# A helical minibinder against a molybdopterin synthase sulfur carrier subunit

The starting design was an 86-residue helical minibinder, and the model found no convincing way to seat it on its target, the molybdopterin synthase sulfur carrier subunit from a Calditrichota bacterium. All structures and changes in binding described here came from computation, and nothing was measured at the bench.

Target sequence: MKSEIQPQTASGAVDREGITVQVRLFAMCREAAGTDALSLTLPEGATGEVFWQALIAQCPALAPFRKDSRLAVNRTYVHGEVTLKNGDEVTLIPPVSGG

Starting binder: SSSSSTAEYVEDLISYIREIIEDVKKMEGEEEKKHAREILEELIEILVHFFKRGLISKEVMEEIIDELSDVLPPETIKKVKEAINS

Backbone model:
Amino acid sequence: MKSEIQPQTASGAVDREGITVQVRLFAMCREAAGTDALSLTLPEGATGEVFWQALIAQCPALAPFRKDSRLAVNRTYVHGEVTLKNGDEVTLIPPVSGG
Amino acid sequence: SSSSSTAEYVEDLISYIREIIEDVKKMEGEEEKKHAREILEELIEILVHFFKRGLISKEVMEEIIDELSDVLPPETIKKVKEAINS
């Protein structure tokens, strides 16, 4: 019980060179990933391409959504490339017009 | 089973739409509002799809449309109303 609090902190897991974003998933993305949310560690300055590479590395089941999904960062639609920041919420918006 | 999973998606969608509506009301920049409205319009297409399949009640759909009218142009609202009444 108590030893789990030992300090992954002490292993030098610092965010000096990385950021953490929260990924919101619902619908088919949630089903494919097996979770409605996950945390993703990215390098500072990460953009959408780096985000997708890291997301798919962590959760390969999400790879099919990369081509046609859009991203909303902090509940604002991203036009063009945006630089992600520590603590950002990224929501995957899967395509709707296929059907 | 899959209808239960679909009901959860509809609930998530409605909740997210409502959160975005509240965010738009607080936005000060026109470019931010434009981008948020584009997201809302895409999500509304999904909402109409599920409404036409009987997965959203008329009462709930009308409530959401009233909320959307606070932040979307009247011509967009008219199109949504026409789509659900067809």

Each mutant was made from the best design so far and compared with it.

## Helix 2 and the target's 74–77 loop

The first mutant was Ala36Arg/Ile39Val, in the binder's second helix. Without a reliable pose, neither original residue had contacts to speak of. The modelled interaction got stronger, and both mutations were kept. Arg36 lay against the target's Arg75 and hydrogen-bonded to Thr76 and the backbone of Asn74, while Val39 packed on target Thr76 and Tyr77. A long hydrogen-bond donor beside a compact hydrophobic group probably suited this loop, though their contributions could not be separated.

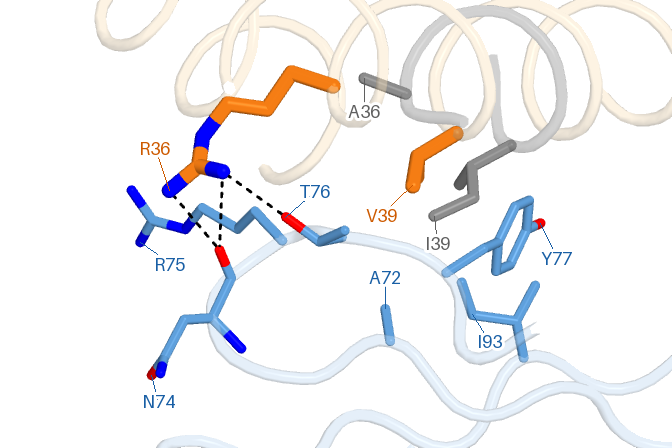
Ala36Arg/Ile39Val near target Asn74, Arg75, Thr76 and Tyr77, with old side chains in gray, new ones in orange and target residues in blue. In every panel, a dashed line is a polar contact in that particular model; a bond that most other predictions lack is treated as absent in the text.

## Around the target's Ala27

Tyr9Gln changed a helix 1 residue that packed on the target's Phe26, Ala27, Met28 and Pro94 and hydrogen-bonded to the Pro94 backbone. It was expected to enhance affinity and became the best design so far. Gln9 rested instead on target Arg30 and Glu31, with a hydrogen bond to the glutamate. A flexible amide may have fitted this charged edge more easily than the ring had fitted its own site.

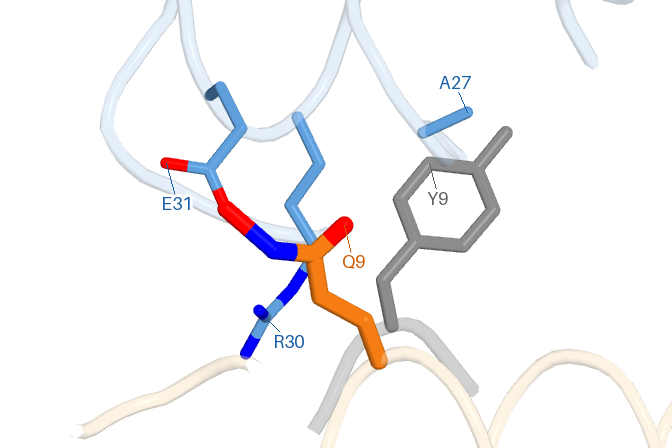
Tyr9Gln beside target Ala27, Arg30 and Glu31, with the old binder superposed on the new pose.

Phe50Tyr added a hydroxyl to a helix 2 ring that sat on the target's Ala27. The modelled interaction weakened, so Phe50 stayed. The tyrosine still touched Ala27 but made no hydrogen bond, and binder Gln9 lost its bond to target Glu31. In this pose the hydroxyl seems to have disturbed the interface without finding a partner.

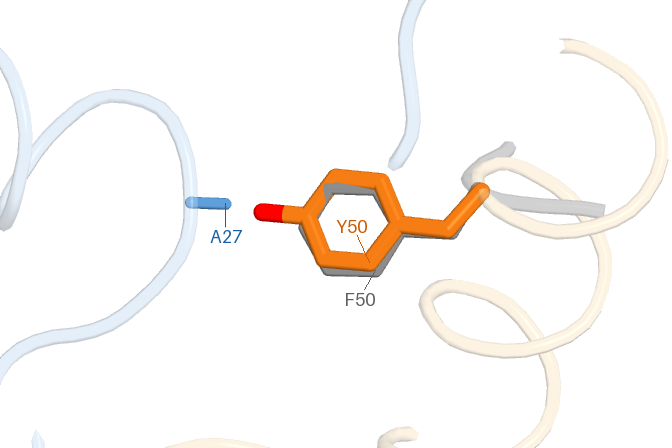
Phe50Tyr next to target Ala27.

The same mutation returned in Gln9Ser/Glu42Asp/Phe50Tyr. Gln9 had been bonded to the target's Glu31 and Phe50 had rested on Ala27, while Glu42 had formed a salt bridge with target Arg70 and packed on Tyr77 and Ile93. Together they were expected to enhance affinity, and all three were carried forward. The binder shifted, bringing Ser9 into a hydrogen bond with the target's Ala27 backbone and Asp42 into bonds with Tyr77 and His79. Tyr50 now bonded to the backbone of target Pro94 and touched Val96. The two shorter side chains may have allowed a pose in which its hydroxyl was useful.

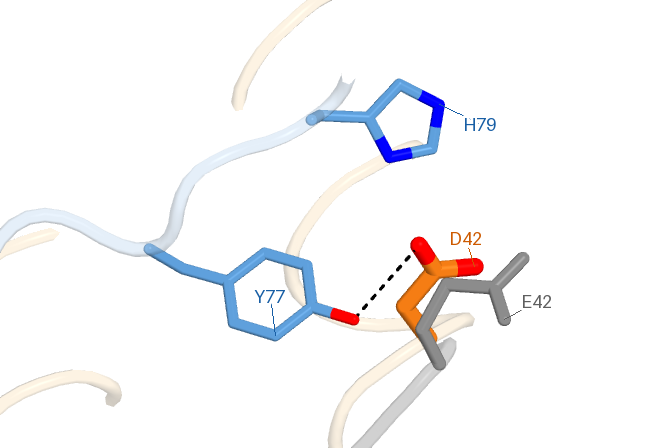
Glu42Asp with target Tyr77 and His79, the old binder superposed on the new pose.

## The target's Arg75, Phe26 and Tyr77

Asp23Val replaced a helix 1 carboxylate that was salt-bridged to the target's Arg75. Predicted affinity fell sharply, and the mutant was dropped. Valine only grazed the arginine, and binder Asp42 lost its bond to target His79. As this was a single mutation, it gave good grounds to infer that the charge pair mattered.

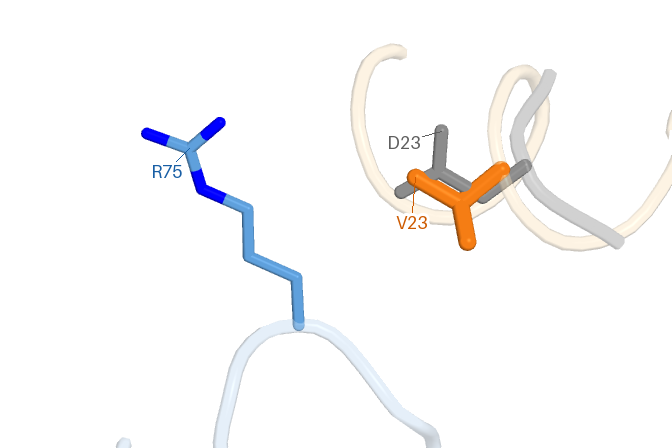
Asp23Val beside target Arg75.

In Asp12Ser/Glu19Tyr, the old aspartate had packed on the target's Phe26, and the glutamate had made another salt bridge to Arg75. The modelled interaction was essentially unchanged, and neither mutation was adopted. In a shifted pose, Ser12 still touched Phe26, while Tyr19 lay on target Arg24 and hydrogen-bonded to Arg75 and Glu89. Those contacts may have made up for the lost bridge.

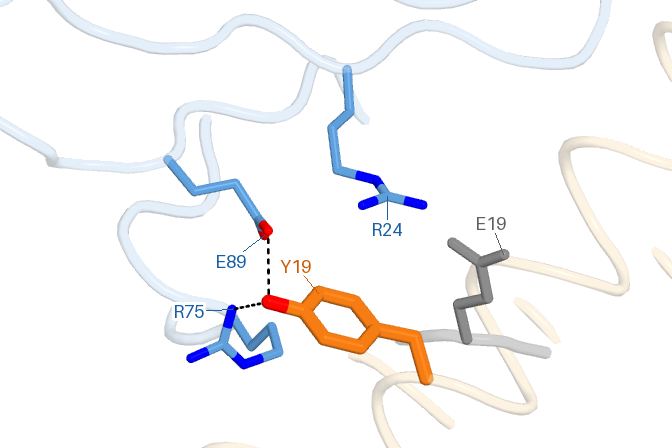
Glu19Tyr among target Arg24, Arg75 and Glu89, with the old binder superposed on the new pose.

Leu13Phe/Leu43Phe enlarged one leucine on each helix: Leu13 had touched the target's Phe26 and Pro94, and Leu43 its Tyr77. This was expected to reduce affinity greatly, so the leucines remained. Both rings met target Phe26, and Phe43 also reached Ile93, but the binder moved and its Ser9 lost the bond to the target's Ala27 backbone. Two rings were probably more than the space could hold.

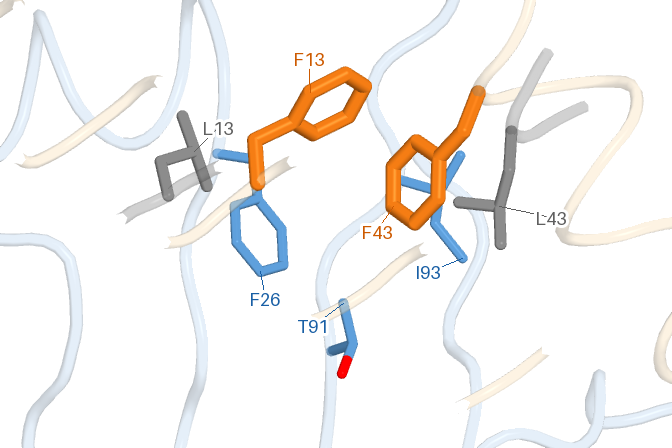
Leu13Phe/Leu43Phe near target Phe26, Thr91 and Ile93, with the old binder superposed on the new pose.

Asp42Phe/His49Asn altered two hydrogen-bonding residues of helix 2. Asp42 had bonded to the target's Tyr77 and His79, and His49 to the backbone of Val96. Expected affinity stayed about level, leaving the best design so far in place. The pose shifted, with Phe42 packing on target Arg70, Tyr77 and Ile93 and Asn49 touching Val96 without a hydrogen bond. Packing apparently could stand in for polar contacts here.

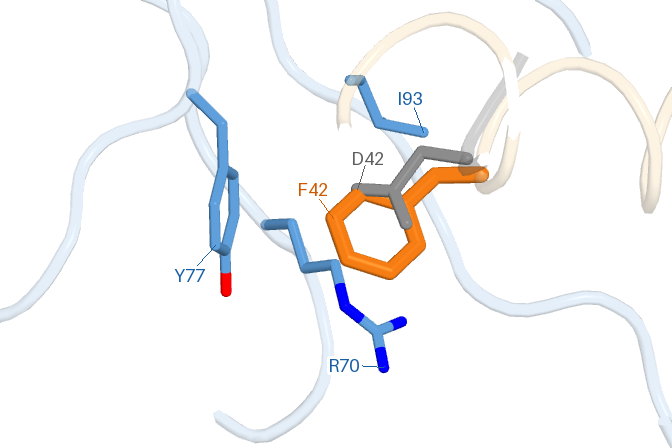
Asp42Phe against target Arg70, Tyr77 and Ile93, with the old binder superposed on the new pose.

Next came Ser9Gly/Asp23Arg. Ser9 had touched the target's Arg30 and bonded to the Ala27 backbone, and Asp23 had paired with Arg75. The modelled interaction got weaker, and the pair was set aside. Gly9 bonded to Ala27 through its own backbone, while Arg23 packed on target Arg75 and bonded to its main chain. That likely repaid only part of the lost salt bridge, and glycine may also have loosened the helix.

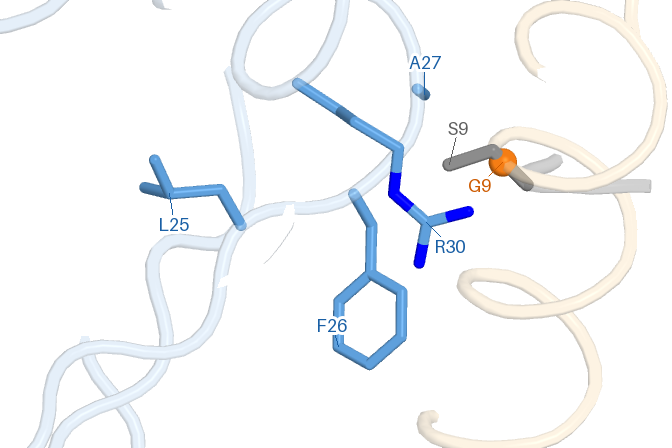
Ser9Gly near target Leu25, Phe26, Ala27 and Arg30.

Asp23Met/Ile46Ala changed the same aspartate along with a helix 2 isoleucine that packed on the target's Tyr77 and Ile93. A large reduction in affinity was expected, and neither was kept. Met23 lay on target Arg75 with no charge to offer, and Ala46 only brushed Val96. Since valine at 23 had been very costly by itself, the alanine's share of the loss was unclear.

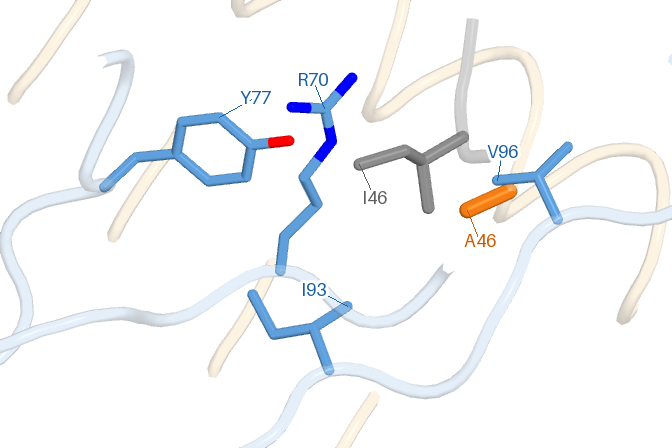
Ile46Ala with target Arg70, Tyr77, Ile93 and Val96.

Asp23Lys/Leu43Phe again replaced the partner of target Arg75, this time with the leucine that rested on Tyr77. The result was a weaker modelled interaction, and it too was discarded. Lys23 hardly reached the target's 74–76 stretch. Phe43 packed on target Tyr77 and Ile93, but binder Tyr50 lost its bond to the Pro94 backbone. The missing carboxylate was the likeliest cause, although the positive replacements at 23, in their paired mutants, had fared less badly than the neutral ones.

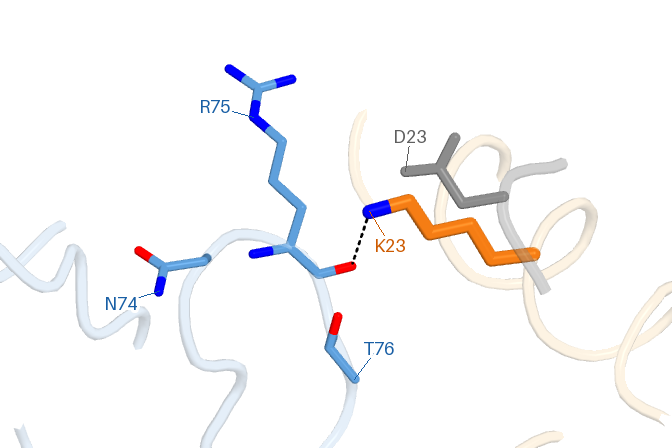
Asp23Lys near target Asn74, Arg75 and Thr76.

## The target's 94–96 loop

Ile46Gln/His49Glu changed the isoleucine on the target's Tyr77 and Ile93, and the histidine that packed on Val96 and bonded to its backbone. The modelled interaction strengthened, making this the best design so far. In a shifted pose, Gln46 lay between target Ala27 and Val96 and hydrogen-bonded to the Pro94 backbone, while Glu49 kept contact with Val96. Binder Glu8 and Asp12 both gained salt bridges to target Arg30, although Ser9 lost its bond to Ala27. Glutamine's ability to pack and also reach a backbone carbonyl may have helped, but neither mutation was tested alone.

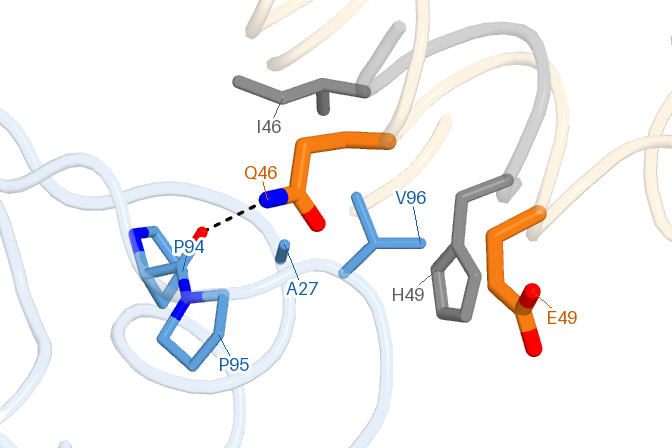
Ile46Gln/His49Glu by target Ala27, Pro94, Pro95 and Val96, with the old binder superposed on the new pose.

## The rim and the face of helix 1

Ser5Lys/His35Lys put lysines where Ser5 had skimmed the target's Arg30 and His35 had packed on Thr76. It was expected to reduce affinity severely and was not retained. Neither lysine found a lasting contact, and binder Arg36 lost its hydrogen bonds to target Asn74 and Thr76. Added positive charge near the target's arginines may have been to blame, but the contacts alone did not explain so large a drop.

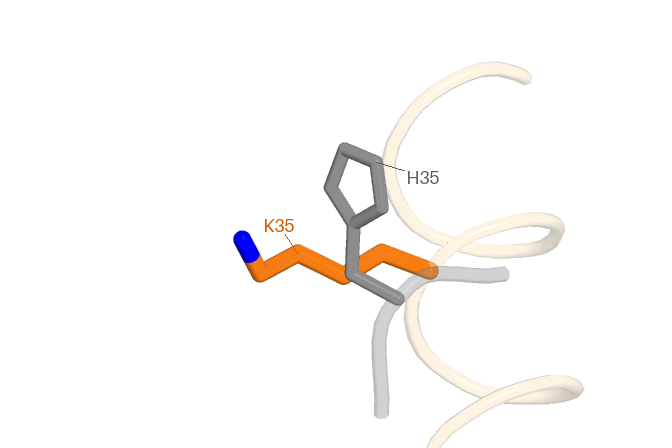
His35Lys, with the old binder superposed on the new pose and no target residue near enough to draw.

With Glu8Arg/Arg53Lys, one original residue was salt-bridged to the target's Arg30 and the other had no persistent contact. The modelled interaction became much weaker, so both originals stayed. Arg8 put a positive charge beside Arg30, and Lys53 scarcely touched target Ser97. Binder Tyr16 and Tyr50 also lost hydrogen bonds to target Glu89 and Glu31, respectively. Repulsion at position 8 seemed the more plausible cause.

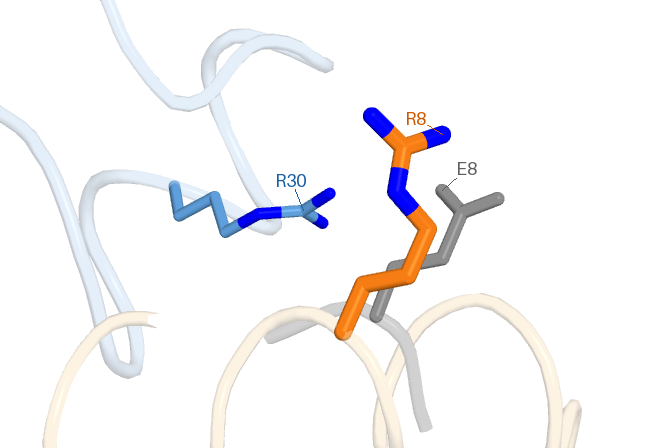
Glu8Arg next to target Arg30.

Tyr16Asp/Ile20Val involved two very different residues. Tyr16 packed on the target's Arg24, Phe26, Arg75, Glu89 and Thr91 and hydrogen-bonded to the last two, whereas Ile20 made only glancing contact with Arg75. Expected affinity dropped steeply, and the mutant was abandoned. The model could no longer place the binder reliably. Losing the ring, and bringing an acid toward target Glu89, probably mattered more than trimming the isoleucine.

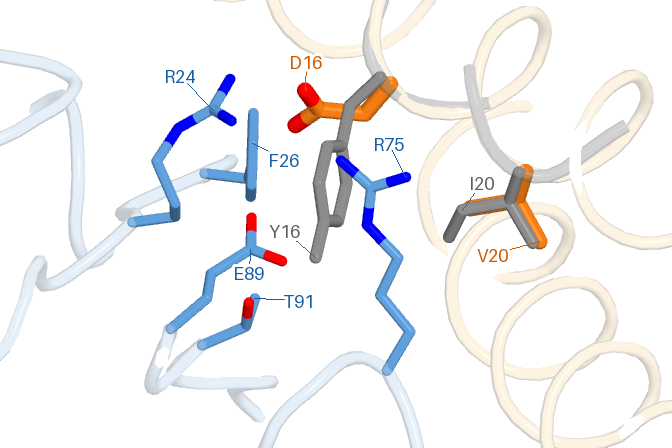
Tyr16Asp/Ile20Val superposed on the earlier design's pose, with target Arg24, Phe26, Arg75, Glu89 and Thr91.

Asp12Ser/Tyr16Phe/Gln46Asn changed that tyrosine, the glutamine bonded to the target's Pro94 backbone, and Asp12, which touched Phe26 and bridged to Arg30 while sitting close to the like-charged target Asp36. These mutations were expected to reduce affinity and were not taken up. Ser12 hydrogen-bonded to target Asp36 but gave up the bridge. Phe16 kept its packing on target Arg24, Phe26 and Thr91 without the hydrogen bonds, and Asn46 retained only Ala27. Any of these lost polar contacts could have contributed.

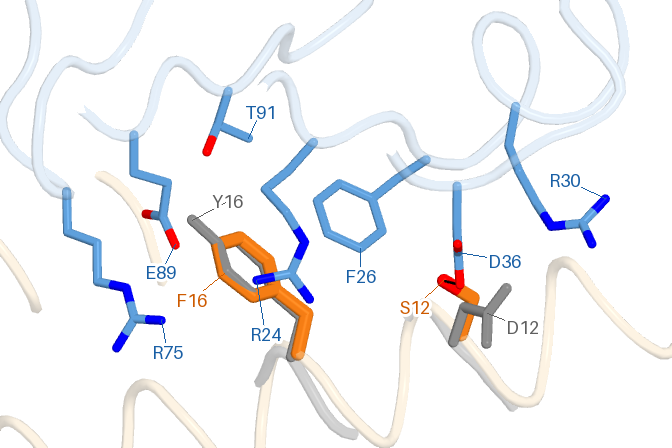
Tyr16Phe and Asp12Ser among target Arg24, Phe26, Arg30, Asp36, Arg75, Glu89 and Thr91.

## What the target wants

The best design overall was the one reached with Ile46Gln/His49Glu, which differed from the start by Tyr9Ser/Ala36Arg/Ile39Val/Glu42Asp/Ile46Gln/His49Glu/Phe50Tyr. Its modelled interaction was far stronger than the starting design's, and its interface was predicted with confidence.

Final binder: SSSSSTAESVEDLISYIREIIEDVKKMEGEEEKKHRREVLEDLIEQLVEYFKRGLISKEVMEEIIDELSDVLPPETIKKVKEAINS

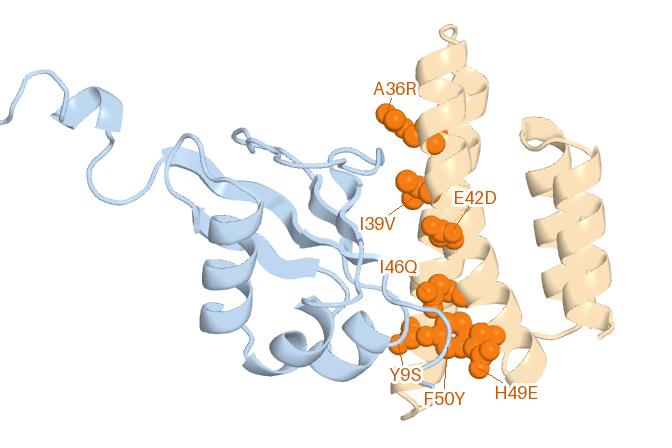
The final complex, with the target in pale blue, the binder in pale orange and side chains that differ from the start as orange spheres.

On helix 1, the predictions favored acids facing the target's arginines, most clearly Asp23 opposite Arg75, and probably Glu8 opposite Arg30. They also favored tyrosine at 16, with its ring on target Arg24 and Phe26 and its hydroxyl bonded to Glu89 and Thr91.

On helix 2, they favored Arg36 and Val39 against the target's 74–77 loop, and glutamine at 46 reaching the Pro94 backbone. Tyr50, which finally lay on target Ala27 and bonded to Glu31, was favored only in company with Ser9 and Asp42. Binder positions 12, 19, 42 and 49 looked more tolerant, at least in the pairs tried.

The predictions argued against removing the acid at 23 or the tyrosine at 16, adding positive charge at 8 or at 5 and 35 together, and swapping both Leu13 and Leu43 for bulky rings.